# A minibinder against a bacterial nucleotidyltransferase domain

The surface covered by the binder is a helix bearing aromatic and acidic side chains, together with the edge of a nearby strand. It belongs to a bacterial nucleotidyltransferase domain-containing protein, and a 70-residue minibinder lays two helices across it.

Target sequence: MHRILTDNMDKIKVLCIRHNVKSLHAFGSVCTDKFDINSDIDLLISFKPMNYAEYGDTYFELAEKFEFLFKRPVDLITDKSLSNPYFIESVNLTKIPVYEA

Starting binder: SEEERAVAESINRFLLRKYPGASEAELRRLALPYAERFVRAFMGDDPERVERIARGIVEDYRETRREARQ

Structure prediction before any mutation:
Amino acid sequence: MHRILTDNMDKIKVLCIRHNVKSLHAFGSVCTDKFDINSDIDLLISFKPMNYAEYGDTYFELAEKFEFLFKRPVDLITDKSLSNPYFIESVNLTKIPVYEA
Amino acid sequence: SEEERAVAESINRFLLRKYPGASEAELRRLALPYAERFVRAFMGDDPERVERIARGIVEDYRETRREARQ
Repeated sequence: MHRILTDNMDKIKVLCIRHNVKSLHAFGSVCTDKFDINSDIDLLISFKPMNYAEYGDTYFELAEKFEFLFKRPVDLITDKSLSNPYFIESVNLTKIPVYEA
Repeated sequence: SEEERAVAESINRFLLRKYPGASEAELRRLALPYAERFVRAFMGDDPERVERIARGIVEDYRETRREARQ
């Protein structure tokens, strides 16, 4: 697991707890030796159940706080957005657990 | 739908907090890309849903402004 994740693990856990996160996985370049100063952070997230009136606010608050924490863009997606079978397979083969409630 | 309206209201709360002085014109420009990001993250590629949520953001803004003036 890359240092950008391990060095920030306590803060990541606090953010996940405060924003009703069920699970968080990293995937993409942050899980490889190709990760560099120009790389985005790719995260797969699942939320605990919440009202639809809370999803937009919660999602964007958390995405903004992760971008501030990692000092780079964060691509924050859920399983529901995955439709390309090559991408689904790549994510499932490469993802690493970061947080589990 | 009721769900899409609730999502739009939720996104608008975030936008007004992040951009507290935003005009309606500024929120209209922000509504589409924020709706796109949310729909992509939670619902997949669905341009009709993006459009409905973006319109809902602007309508919720207008309703919030009308209520504040009463």

All structures here are models, and each gain, loss or tie in binding is computed rather than measured. Every trial edits the incumbent, the best design so far, and is compared with it. Residues cited with numbers up to 44 are the binder's, and higher numbers are the target's.

## The acidic side of the target helix

Trial 1, Arg13Asn, leaves predicted binding about the same, so the starting design remains the incumbent. Arg13, on the binder's first helix, hydrogen-bonds to the backbone of target Ala53, whereas the shorter asparagine only grazes Asp57. That bond appears dispensable.

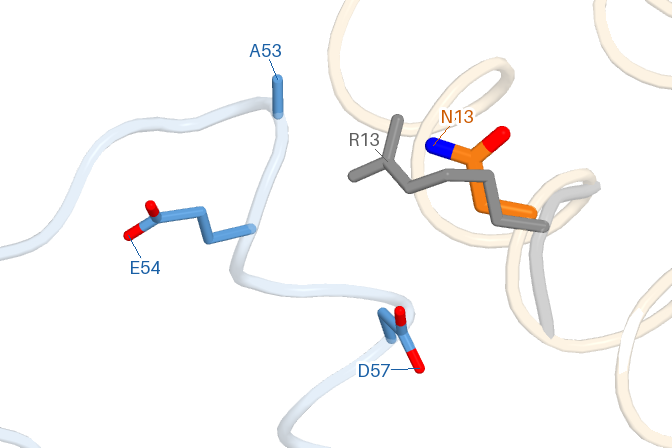
Arg13Asn near Ala53, Glu54 and Asp57, with the old side chain gray, the new one orange and target residues blue. These views use one predicted model apiece and draw its polar contacts as dashes; the description keeps to bonds found in a majority of the models.

In trial 2, Phe14Leu is predicted to diminish binding sharply. The phenyl ring lies against target Asp57, Phe60 and Glu61. Leucine reaches only Phe60, and binder Ser10 stops packing on Gly56. A broad, flat ring probably covers this face better than a branched chain.

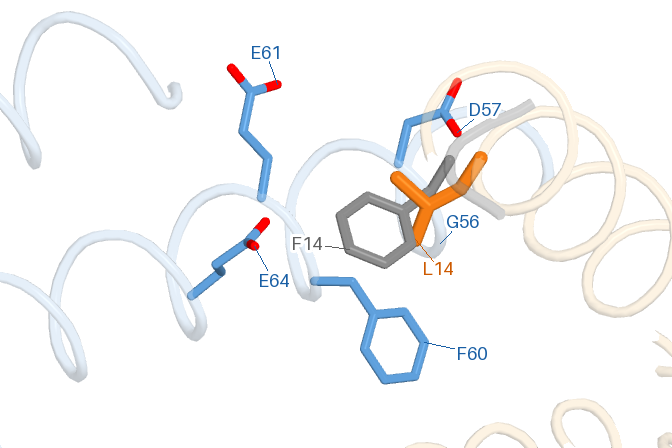
Phe14Leu beside target Asp57, Phe60 and Glu61.

With Ser10Met/Phe14Tyr, trial 3 is predicted to bind far worse. Ser10 hydrogen-bonds to the backbone of target Ala53, Gly56 and Asp57; methionine packs there but has no hydroxyl to offer. Tyr14 keeps Phe60 and bonds to Glu64 but leaves Asp57 and Glu61, and Arg13 loses its backbone bond. Either edit could be responsible.

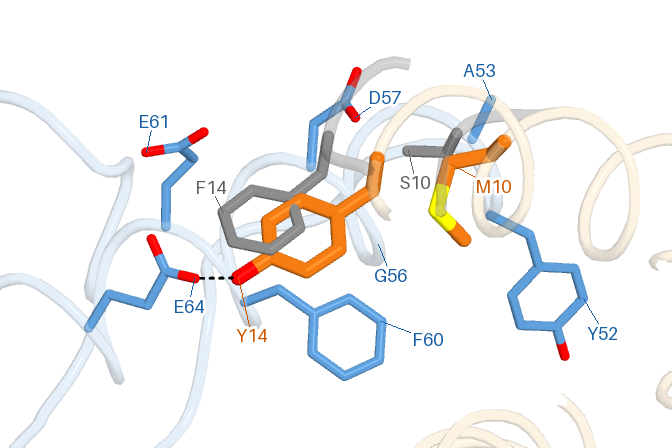
Ser10Met/Phe14Tyr with target Ala53, Gly56, Asp57, Phe60 and Glu64.

## The strand edge and the aromatic pocket

Trial 4 introduces Glu3Asn/Arg37Trp, and predicted binding is much weaker. In the incumbent, Glu3 rests on target Tyr52. Arg37, on the second helix, packs against Phe60, pairs with Glu67 and bonds to the Val74 backbone. Tryptophan cannot supply that positive charge, a plausible cost, though the variant has no reliable placement to inspect.

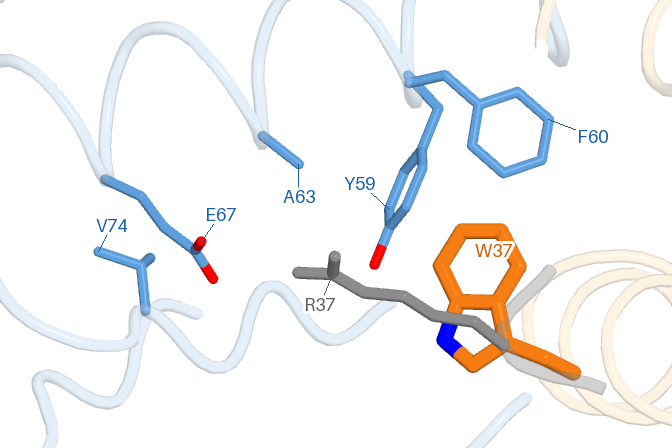
Arg37Trp near target Phe60, Glu67 and Val74.

Tyr34Met/Phe42Gln, in trial 5, is predicted to bind worse. Met34 preserves the contact with target Phe60. Phe42 sits in a pocket formed by Phe47, Tyr55, Tyr59 and Thr78; glutamine gives up Phe47 and Thr78 while bonding to Tyr55 and the Leu76 backbone. These bonds may not repay the loss of aromatic packing, although Met34 could also contribute.

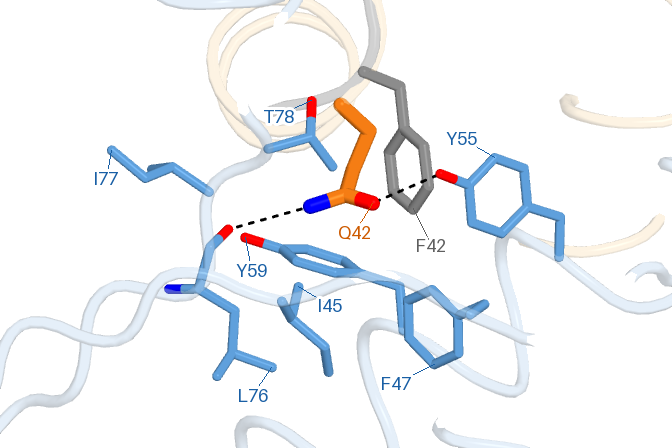
Phe42Gln among target Phe47, Tyr55, Tyr59, Leu76 and Thr78.

## The end of the target helix at Tyr52

Ala6Leu, in trial 6, is predicted to boost binding and yields a new incumbent. Both side chains touch target Tyr52 and Ala53. Leucine presumably buries more of the same nonpolar patch, so an edit can help without finding new partners.

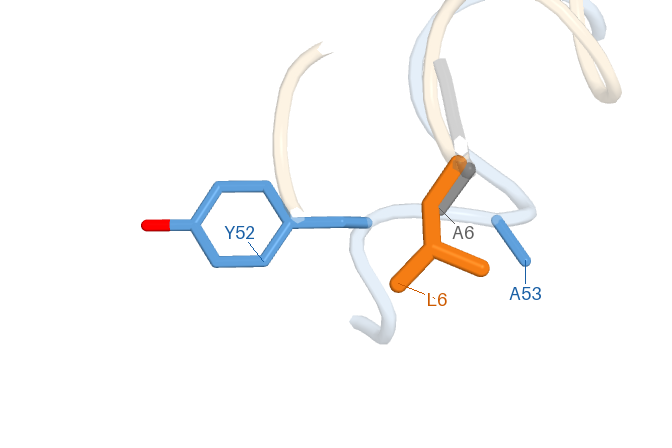
Ala6Leu against target Tyr52 and Ala53.

Predicted binding is far weaker after Glu3Arg/Leu6Ala/Arg17Pro in trial 7. Arg3 still rests on target Tyr52, but Ala6 undoes the preceding gain. Pro17 removes the salt bridges to Asp57 and Glu61 and may distort the binder's helix, while Lys18 stops packing on Glu64. New contacts from Ser10 and Arg13 to Asp57 evidently fail to compensate.

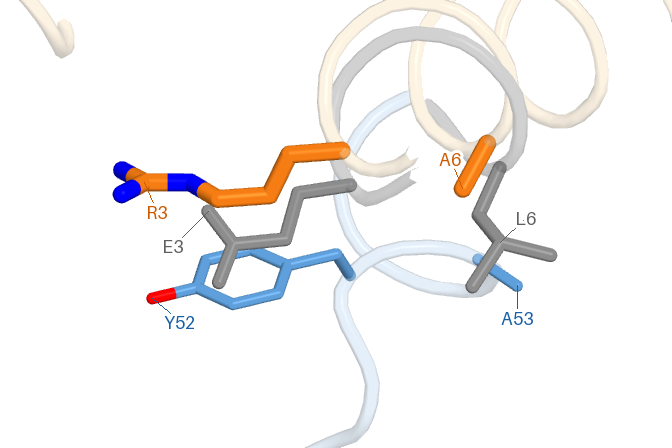
Leu6Ala and Glu3Arg beside target Tyr52 and Ala53.

Trial 8, Ser10Asn/Arg13Pro/Phe38Gly, is predicted to diminish binding greatly. No dependable pose emerges. The edits replace the serine hydroxyl, put proline inside a helix and remove the ring that covers target Tyr55, Gly56 and Phe60. Any of these could be damaging.

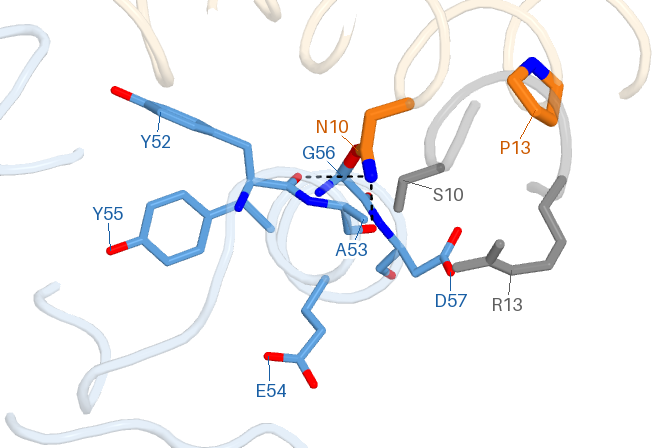
Ser10Asn and Arg13Pro along target Ala53, Gly56 and Asp57.

For Val7Met/Gly44Ser in trial 9, predicted binding is much weaker. Met7 packs against target Tyr52, which valine only brushed. In a binder loop, Ser44 loses glycine's faint contact with Lys80 and Ser81. These small changes do not explain so large a drop.

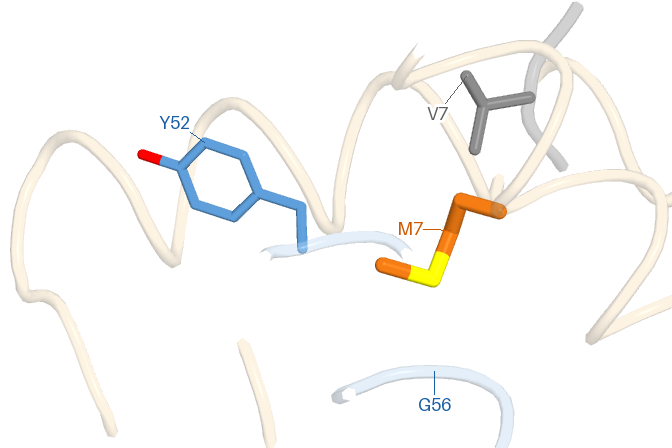
Val7Met near target Tyr52 and Gly56, with the old binder superposed on the new pose.

## Around Tyr59 and Thr78

Trial 10 combines Phe14Val/Arg37Gln/Ala41Lys and is predicted to bind far worse. Its placement is uncertain. In the incumbent, Ala41 nestles against target Tyr59 while its backbone bonds to Thr78, an approach that may leave no room for lysine. The variant also lacks the ring at 14 and the charge that pairs with Glu67.

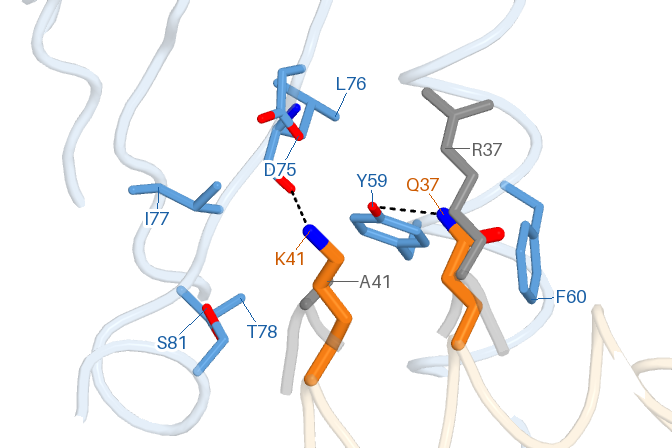
Ala41Lys and Arg37Gln near target Tyr59, Phe60 and Thr78.

Trial 11 combines Glu3Gln/Leu27Met/Phe42Trp, and predicted binding is stronger, making this the incumbent. Gln3 adds a hydrogen bond to its packing on target Tyr52. Trp42 keeps the pocket contacts and extends to Met50, while binder Ile11 loses touch with Gly56. Position 27 has no stable target contact before or after. The gain cannot be assigned to one edit.

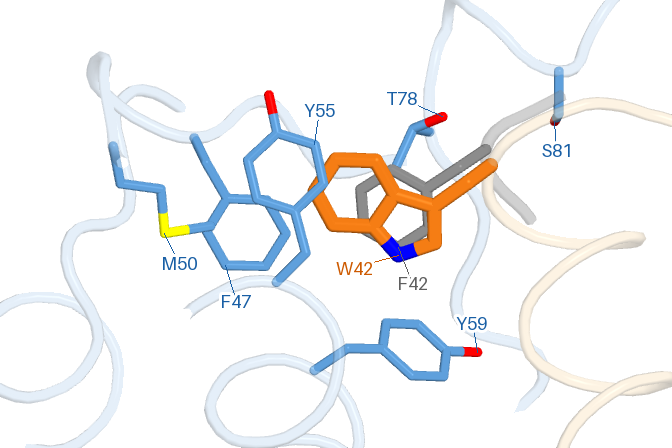
Phe42Trp among target Phe47, Met50, Tyr55, Tyr59 and Thr78.

In trial 12, Val7Glu/Trp42Phe is predicted to boost binding, and both edits are carried forward. Val7 packs on target Tyr55 in the preceding model, whereas Glu7 only skims Tyr52. Phe42 gives up Met50, Phe38 leaves Tyr59 and Ala41 loses a bond to Ser81, but Ser10 gains a backbone-to-backbone bond with Asp57. The contacts do not clearly explain the gain, though tryptophan is evidently not required in the pocket.

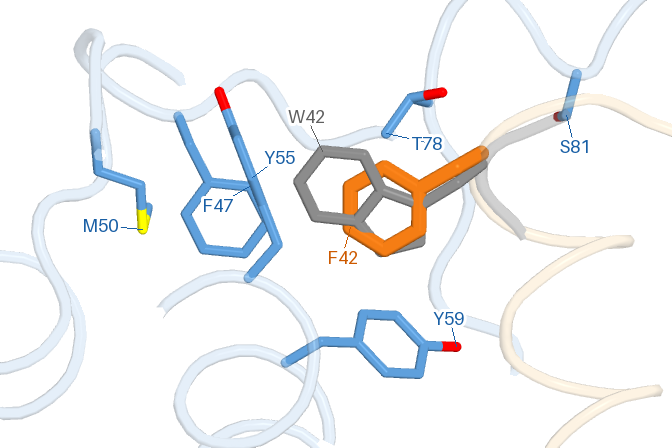
Trp42Phe with target Phe47, Met50, Tyr55, Tyr59 and Thr78.

## The face around Gly56 and Phe60

Ser10Tyr/Phe38Val, in trial 13, is predicted to diminish binding severely. The model cannot place this variant with confidence. Target Gly56 has no side chain, which lets Ser10 and Phe38 approach the helix closely. Tyrosine probably crowds that approach, while valine may leave a gap.

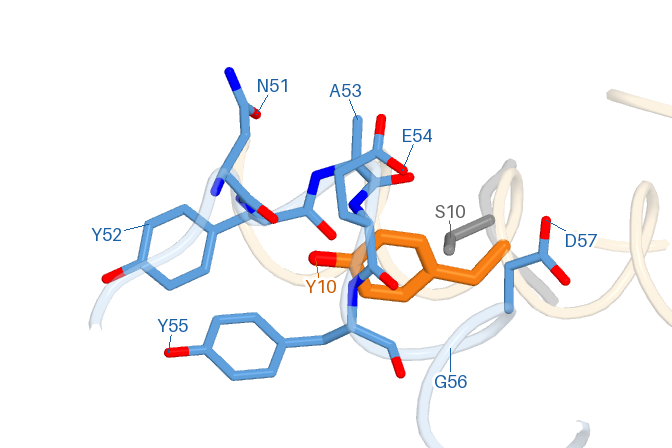
Ser10Tyr near target Ala53, Gly56 and Asp57, with the variant superposed on the earlier design's pose.

Trial 14, Phe14Val/Tyr34Leu/Gly44Ile, is predicted to bind much worse. It too lacks a trustworthy pose. Two rings that pack on target Phe60 become aliphatic, and a bulky residue replaces the loop glycine near Ser81. The result agrees with the cost of Phe14Leu, without isolating position 14.

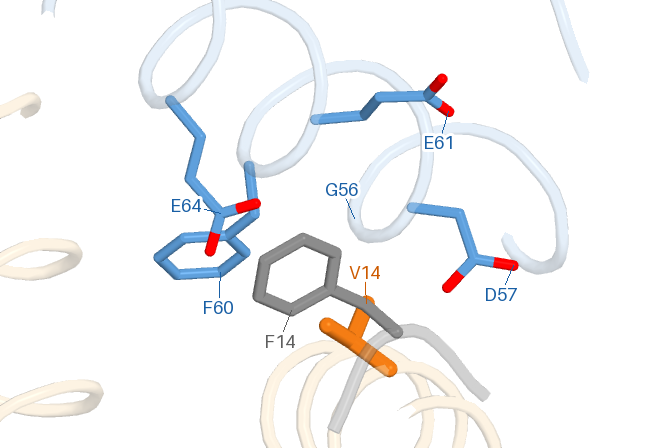
Phe14Val beside target Asp57, Phe60 and Glu61.

With Ser10Thr/Arg17Gly/Arg40Lys in trial 15, predicted binding is far weaker. The binding geometry is unresolved. Threonine keeps a hydroxyl but adds a methyl group near the target backbone. Glycine cannot form Arg17's salt bridges and tends to loosen helices. Lysine retains the charge with which Arg40 pairs with target Asp75, but even conservative edits cannot be cleared in this mixture.

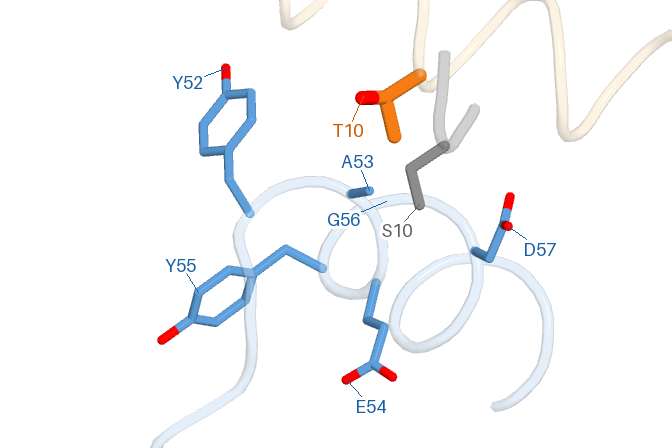
Ser10Thr along target Ala53, Glu54, Gly56 and Asp57.

Leu6Phe/Phe14Tyr/Phe38Tyr, in trial 16, leaves predicted binding essentially unchanged, and the incumbent stays. Each new ring keeps its predecessor's packing partners. Tyr14 adds a hydrogen bond to target Glu64, on which Lys18 no longer packs. This tolerance of Tyr14 points to Met10 as the likelier liability in trial 3, although the surrounding sequences differ.

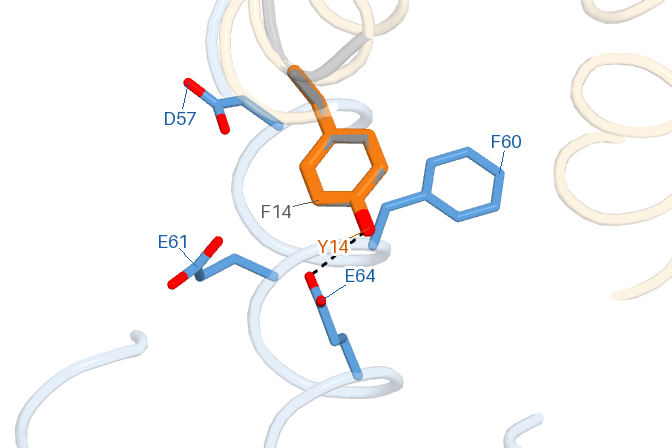
Phe14Tyr with target Asp57, Phe60, Glu61 and Glu64.

Trial 17, Leu6Met/Tyr34Phe/Phe38Trp, is predicted to bind worse. Met6 and Phe34 keep the old partners. Trp38 additionally reaches target Tyr59, but Phe42 loses Tyr55. The larger ring may displace its neighbour, though the other edits could share the cost.

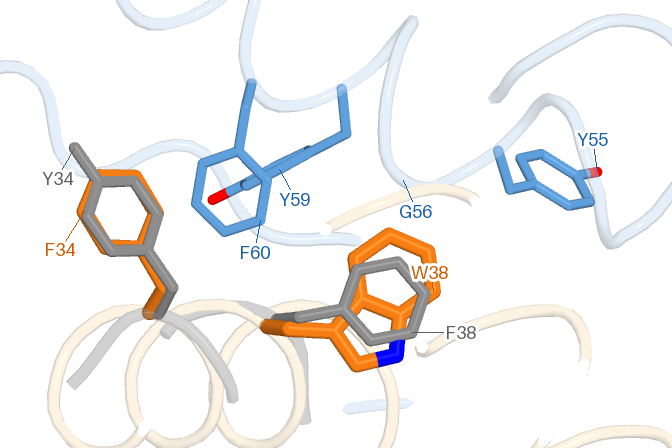
Phe38Trp and Tyr34Phe against target Tyr55, Gly56, Tyr59 and Phe60.

## What the target surface favors

The best design comes from trial 12 and is predicted to bind far better than the start, with a confidently modelled interface. It carries Glu3Gln, Ala6Leu, Val7Glu and Leu27Met, of which only Ala6Leu is tested alone.

Final binder: SEQERLEAESINRFLLRKYPGASEAEMRRLALPYAERFVRAFMGDDPERVERIARGIVEDYRETRREARQ

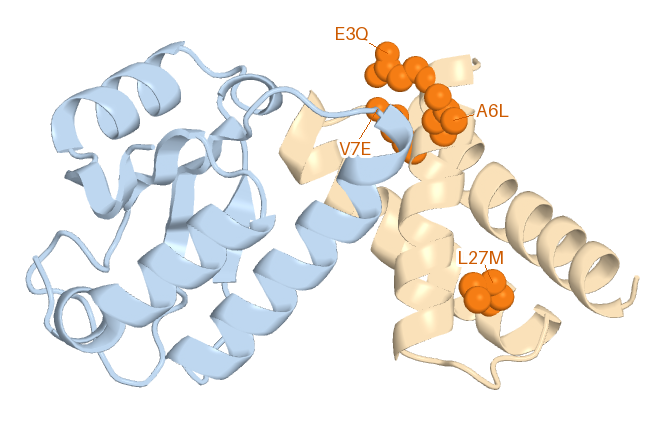
The final complex, with the target pale blue, the binder pale orange and side chains that differ from the start as orange spheres.

The predictions favor an aromatic core on the binder: phenylalanine or tyrosine at 14 and 38 against target Phe60, supported by Tyr34, and phenylalanine at 42 in the pocket. Position 6 prefers leucine to alanine over Tyr52 and Ala53, and Gln3 can hydrogen-bond beside it. Close approaches appear to suit small residues, with Ser10 on the target's helical backbone and Ala41 by Thr78. Around this core, the favored designs keep Arg17, Lys18, Arg37 and Arg40 facing acidic target residues, while Arg13 seems optional.

The clearest edit to avoid is an aliphatic replacement at 14. Combined edits also argue, less directly, against bulk at 10 or 41, losing the rings at 38 or 42, removing the charges at 17 or 37, and placing proline or glycine within the binding helices.